User: How can a small helical binder grip a site where charged arginines sit among greasy side chains and exposed loop backbone? The target is sarcosine oxidase subunit gamma from Nocardioidaceae.

Target sequence: MTADVLALRRSPLHGTGFGLAAPGLTMAEEPFRSLVEVRSPAAPAGELVWRLGPDWWLVDGPPAPVVALEVPLAGELRAAGGVATDVSAHRTTLVLTGPHAATLIAHGCPIDLSIVPVGGCVQGTLAGAQVALGRTGPDSLRVYVRAAFARHLATWLSDAATPYVE

Starting minibinder: HETNDEMLYRLRNRVALIAQLSGDDNAEEKVKRIFLALDDPSSEEMEKEAIRVLEEFGSSEEIEKLKKEVREYFKRFR

The two are predicted to dock like this:
């Protein structure tokens, strides 16, 4: 019998029961994303590419071995003078969707989310934790939180979501 | 710059990957034993247990690198 050993991996939220699937609000962890921080004057290629600042990008992709993502991306950037660093273990990803998602985040985030367009990303705090917030749709946000603060943020989000639990 | 929680997350992912690639018939049990050991990082006995189990997957350069990182993790708690 072949065991699925990768299923034994423990995300920063392992054992917490974090998550919600309710009308108007869905919250879930997407652990083990491949996250690569890029320093480059030009945007790197990728499915989800966030601009964090001048010459500073976050590439978010499906789970993969580090060598399968970091090495090819670094090769693409070398001619442009760019640098790519795997930061997959530094953060975990929380995904909030639904018409209440932005309102929920606004309770704990001083950033005016109305200024973040679809495809835009801002850095700031959410419930006191440093995060990057990427907007993938009008009612769809990805929250990149450091692993060390993930449980704190998950607890806060769960408490803040109480009005939506039926 | 890496916190203890971030390092633990990284080590768990790499232990699981090494175990998956090993093809070991008992990989699941061995991973569980390593994870239990990592949950008690102030214990010298648990450090020795984690290292011993990792050696059961072999002695490749990648395994030796992982053992070194596991030792560095336990060292943070002494």
């Amino acid at each position: 019998m072949t065991a699925d050993v990768l299923a034994l991996r423990r995300s920063p939220l392992h054992g917490t029961g974090f998550g919600l699937a309710a009308p108007g609000l869905t919250m879930a962890e997407e652990p083990f994303r491949s996250l690569v921080e890029v320093r480059s004057p030009a945007a790197p290629a990728g499915e989800l590419v966030w601009r964090l600042g001048p010459d500073w990008w976050l590439v978010d992709g499906p789970p993969a071995p580090v060598v399968a993502l970091e090495v090819p991306l670094a090769g693409e950037l070398r001619a442009a003078g760019g640098v790519a660093t795997d930061v997959s273990a530094h953060r975990t990803t929380l995904v909030l969707t639904g018409p209440h998602a932005a309102t929920l985040i606004a309770h704990g985030c001083p950033i005016d989310l109305s200024i973040v367009p679809v495809g835009g990303c801002v850095q700031g705090t959410l419930a006191g934790a440093q995060v990057a917030l990427g907007r993938t749709g009008p009612d769809s946000l990805r929250v990149y939180v450091r692993a060390a603060f993930a449980r704190h943020l998950a607890t806060w989000l769960s408490d803040a979501a109480t009005p939506y639990v039926e | 710059h890496e916190t203890n929680d971030e390092m633990l997350y990284r080590l768990r992912n790499r232990v699981a990957l090494i175990a998956q690639l090993s093809g070991d018939d008992n990989a699941e049990e061995k991973v569980k034993r390593i994870f239990l050991a990592l949950d008690d990082p102030s214990s010298e006995e648990m450090e020795k247990e984690a290292i011993r189990v990792l050696e059961e997957f072999g002695s490749s350069e990648e395994i030796e690198k992982l053992k070194k990182e596991v030792r560095e993790y336990f060292k943070r708690f002494r």

Model: It has to cover nonpolar surface while giving partners to the polar groups it takes away from water. Every structure and binding change here is computed from predicted interfaces, and none is measured.

User: The first trial makes Asn13Leu and Gln20Phe in the binder's first helix. What happens?

Model: Computed binding is about unchanged, so the starting design remains the baseline, the best so far. Leu13 adds target Arg9 and Ala89 to its contact with Phe32. Phe20 reaches target Pro65 but gives up a hydrogen bond to Val5's backbone. Some packing disappears elsewhere, so gains and losses may cancel.

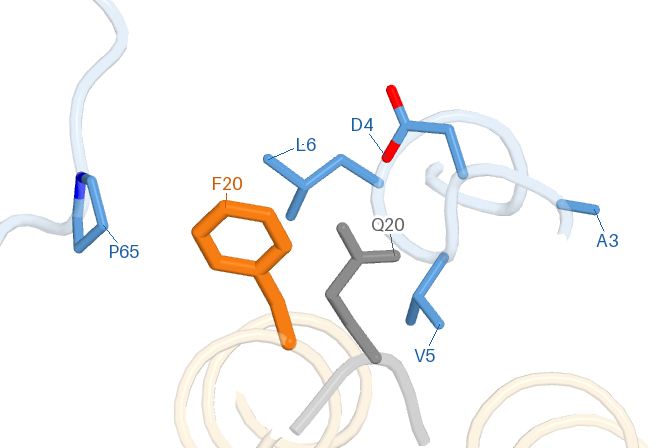
Gln20Phe near target Val5, Leu6 and Pro65, with the old side chain gray, the new one orange and target residues blue. Throughout, dashed lines are the polar contacts of just the one model drawn; the text counts only contacts that most of the models share.

User: What about Arg12Glu and Gln20Lys, on the same helix?

Model: Predicted affinity increases, and both edits enter the baseline. Binder Arg12 holds a positive charge beside target Arg10, whereas Glu12 forms a salt bridge with that arginine and hydrogen-bonds to its backbone. Lys20 trades glutamine's hydrogen bond for a salt bridge with target Asp4. Better charge matching probably helps, though the edits' shares cannot be separated.

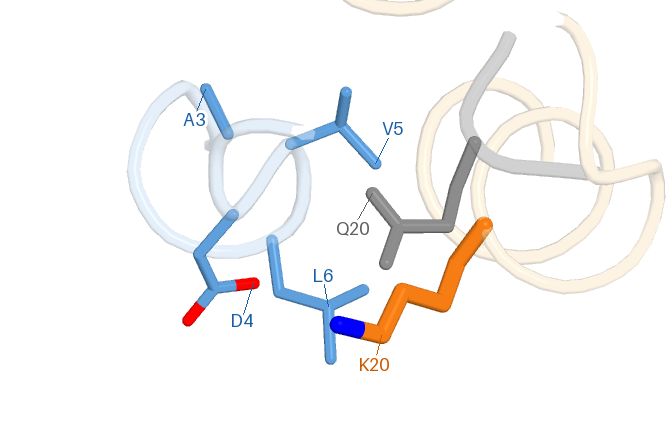
Gln20Lys beside target Asp4, Val5 and Leu6.

User: And Asn13Asp with Glu28Ile, which lies in the second helix?

Model: The modelled interface deteriorates, so neither is kept. Asp13 turns a hydrogen bond with target Arg9 into a salt bridge, and Ile28 adds contact with target Val5. However, binder residues 13 and 9 both let go of target Phe32, which may outweigh those gains.

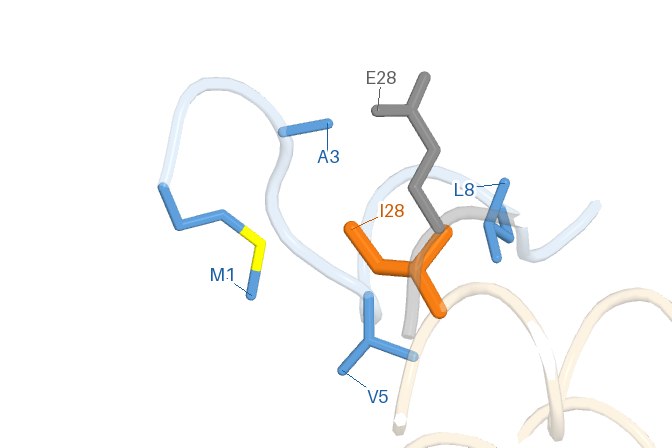
Glu28Ile with target Ala3, Val5 and Leu8.

User: How does Glu12Asp fare alone?

Model: Computed binding goes down sharply, and no reliable bound arrangement emerges. Aspartate keeps the charge but is one carbon shorter, so it may be unable to reach both the side chain and backbone of target Arg10.

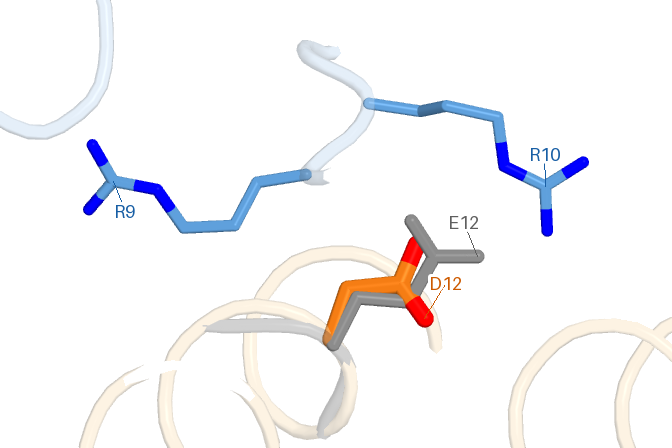
Glu12Asp laid onto the baseline's pose, beside target Arg9 and Arg10.

User: What do Lys32Asn and Phe35Glu do in the second helix?

Model: They are predicted to be very damaging, leaving the binder's placement uncertain. In the baseline, both residues rest against target Leu8, and Phe35 also meets target Arg9. Smaller polar replacements plausibly cover that leucine poorly.

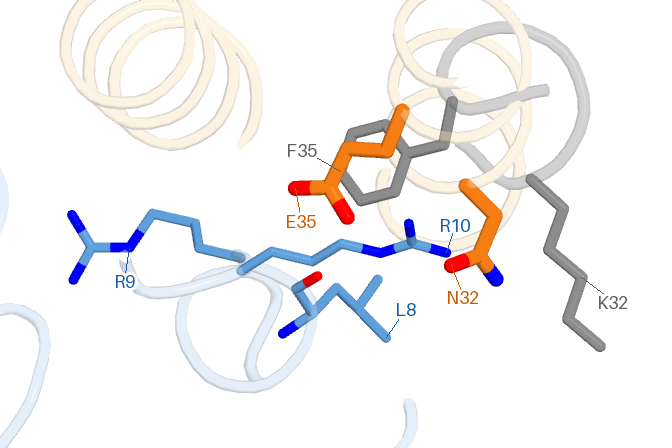
Phe35Glu and Lys32Asn near target Leu8, Arg9 and Arg10.

User: Suppose each helix takes an edit, Ala19Lys and Asp39Gly?

Model: The predicted effect is strongly negative, with no dependable complex to inspect. Glycine removes Asp39's salt bridge to target Arg10 and can loosen a helix. Lysine adds bulk and charge where Ala19 only grazes target Val5. Either could be responsible.

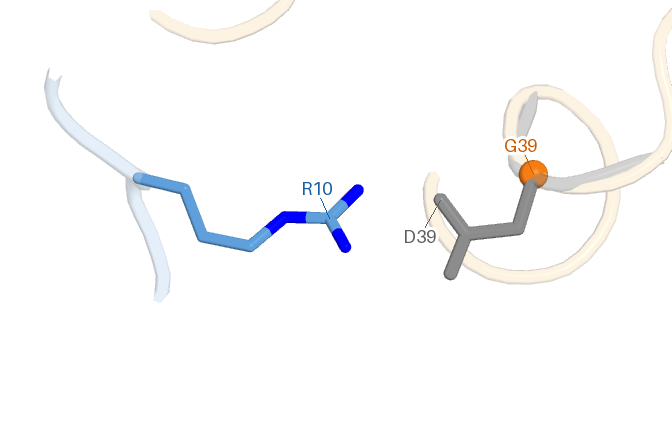
Asp39Gly overlaid on the baseline's pose, beside target Arg10.

User: What comes of Asp5Glu and Leu17Phe in the first helix?

Model: The modelled interface improves, and this becomes the baseline. Asp5 has no stable partner, while the longer Glu5 reaches target Ala148. Phe17 keeps leucine's contacts with target Leu6 and Pro65 and adds Ala64. Both seem to extend the packing, so neither gets sole credit.

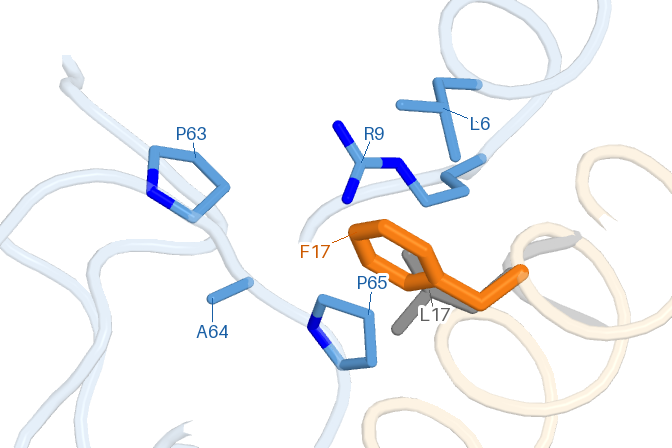
Leu17Phe among target Leu6, Ala64 and Pro65.

User: And Phe35His by itself?

Model: Computed binding goes up, so His35 is carried forward. It still covers target Leu8 and now lies against Arg10 instead of Arg9, though its backbone no longer hydrogen-bonds to Arg10. Elsewhere, binder Tyr9 gains a hydrogen bond to target Thr92, and Glu5 reaches target Ala147, while binder Asn13 and Lys32 shed some packing. A smaller, more polar ring may suit this border between greasy and charged surface.

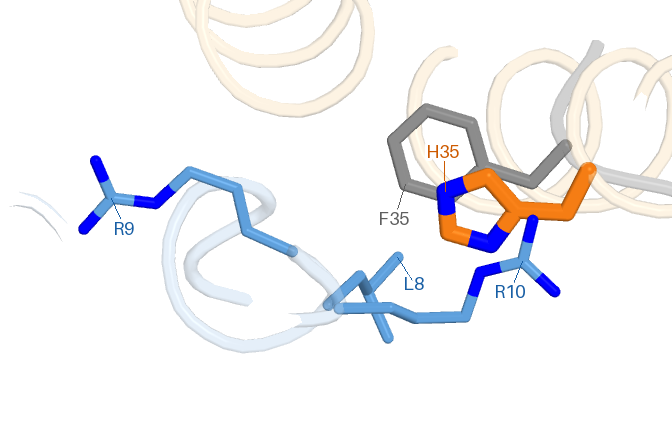
Phe35His alongside target Leu8, Arg9 and Arg10.

User: How about Tyr9Phe with Glu12Arg, both in the first helix?

Model: Predicted affinity decreases steeply. Without the hydroxyl, binder residue 9 loses its hydrogen bonds to target Thr92 and the Phe32 backbone, along with its packing there. Arg12 finds the backbone of target Leu8 but again sets a positive charge beside Arg10. Lost anchoring and repulsion probably both contribute.

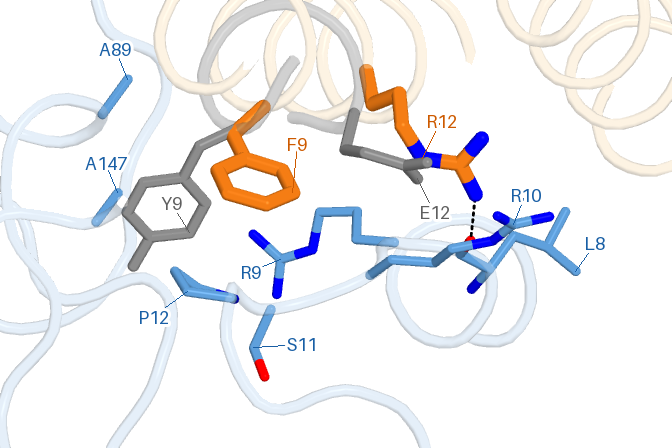
Tyr9Phe and Glu12Arg with target Arg10, Ser11, Pro12 and Ala147.

User: What follows from Glu5Asp and Asp39Phe?

Model: The modelled interface deteriorates badly. Asp5 falls out of contact with target Ala147 and Ala148, and Phe39 touches target Arg10 but cannot replace the salt bridge. Binder Tyr9 also loses target Thr92. New packing elsewhere apparently fails to compensate.

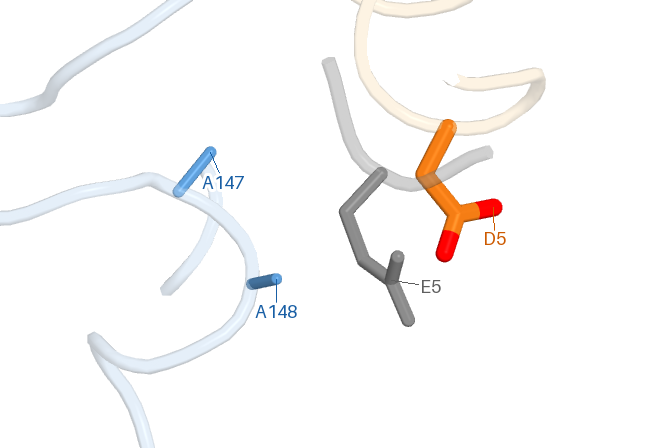
Glu5Asp near target Ala147 and Ala148.

User: What if two glutamates turn nonpolar, with Glu5Leu and Glu12Ile?

Model: The predicted effect is negative. Leu5 retains contact with target Ala147 and Ala148, but Ile12 only brushes target Leu8 and Arg10, without glutamate's salt bridge or hydrogen bond. Binder Tyr9 also disengages from target Phe32. This points toward position 12, although the trial does not isolate it.

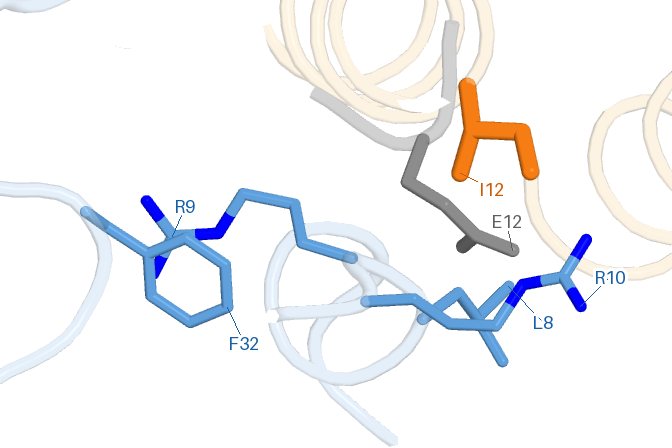
Glu12Ile beside target Leu8, Arg10 and Phe32.

User: What does Asn13Asp do alone?

Model: It is predicted to be highly damaging, despite making a salt bridge with target Arg9. Binder residues 12 and 13 lose contact with target Phe32, and binder Glu6 leaves target Ala89. A charge may be costly to bury here, but the contacts do not fully explain so large a drop.

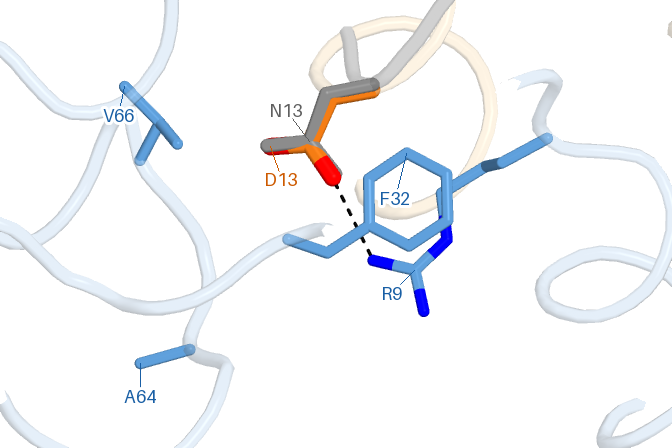
Asn13Asp with target Arg9 and Phe32.

User: And Tyr9Arg together with Glu12Ile?

Model: Computed binding goes far down, and the binder has no convincing position on the target. The pair removes both tyrosine's fit around target Pro12, Phe32 and Thr92 and glutamate's hold on target Arg10, plausibly stripping out the interface's center.

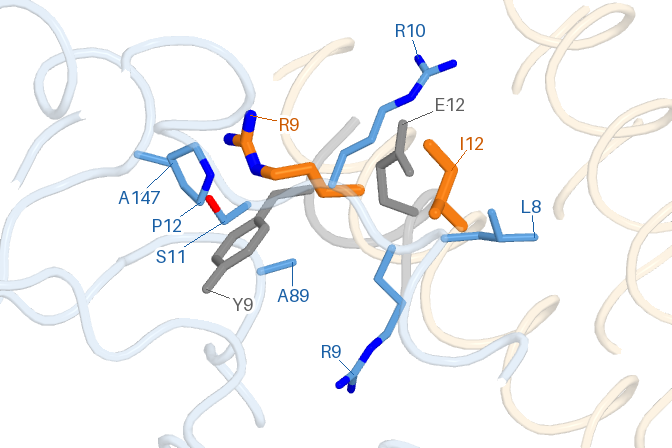
Tyr9Arg and Glu12Ile near target Arg10, Pro12 and Ala89.

User: What about reversing charges with Glu12Arg and Glu28Lys?

Model: Predicted affinity decreases greatly, and the new contacts are too uncertain to read. In the baseline, Glu12 pairs with target Arg10 and Glu28 leans on target Leu8. Added positive charge probably repels this arginine-bearing stretch.

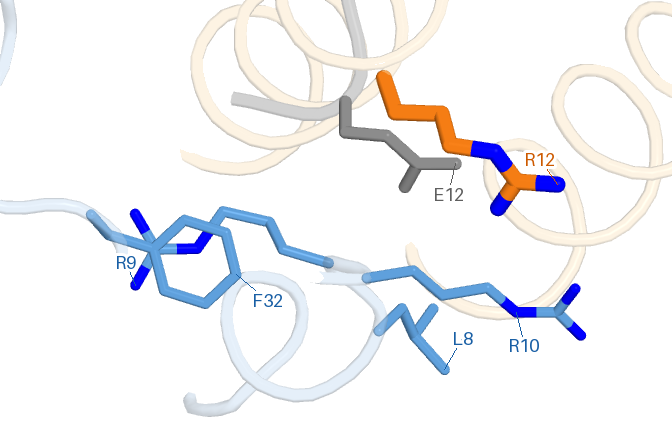
Glu12Arg beside target Arg9, Arg10 and Phe32.

User: How do Asn13Thr and His35Asn turn out?

Model: Their predicted effect is severely negative, with no trustworthy docking. Branched threonine may miss Asn13's hydrogen bond to target Arg9, while Asn35 lacks the ring that covers target Leu8 and Arg10. The baseline stands.

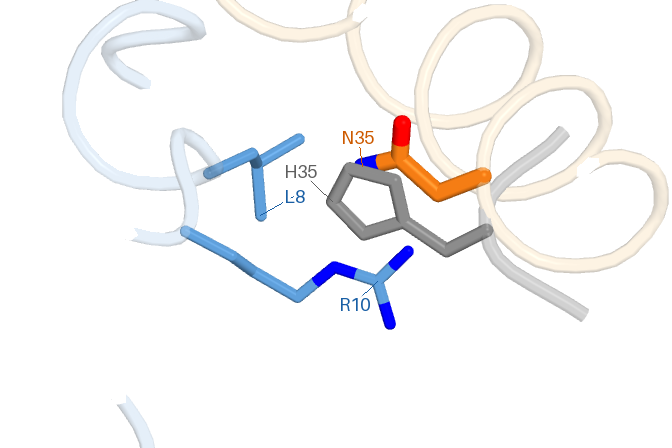
His35Asn next to target Leu8 and Arg10.

User: Which design is best overall?

Model: The one carrying Asp5Glu, Arg12Glu, Leu17Phe, Gln20Lys and Phe35His. Its computed binding is far better than the starting design's, and its interface is predicted with confidence.

Final sequence: HETNEEMLYRLENRVAFIAKLSGDDNAEEKVKRIHLALDDPSSEEMEKEAIRVLEEFGSSEEIEKLKKEVREYFKRFR

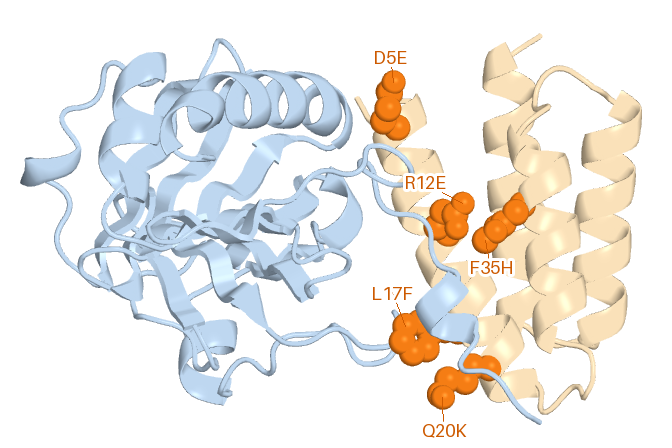
The whole final complex, with the target pale blue, the binder pale orange and side chains that differ from the start as orange spheres.

User: So what does this target want from a binder?

Model: At the center, the predictions favor binder Tyr9, hydrogen-bonded to target Thr92 and the Phe32 backbone, and Glu12, with the charge and length to hold target Arg10. Neutral Asn13 fits beside target Arg9, and leucine there appears tolerated in a paired edit. Binder Asp39 and Glu6 supply acids for target Arg10 and Arg146 respectively.

Around that center, they favor binder Glu5 reaching target Ala147 and Ala148, Phe17 against target Leu6 and Pro65, and His35's ring across target Leu8 and Arg10. Lys20 lies along target Val5 and Leu6, although its salt bridge is absent from the final model.

They disfavor a shorter, nonpolar or positive side chain at binder position 12, aspartate at 13, and combinations that remove Tyr9, Asp39 or the ring at 35. Even an added salt bridge appears to be a poor trade when contact with target Phe32 is lost.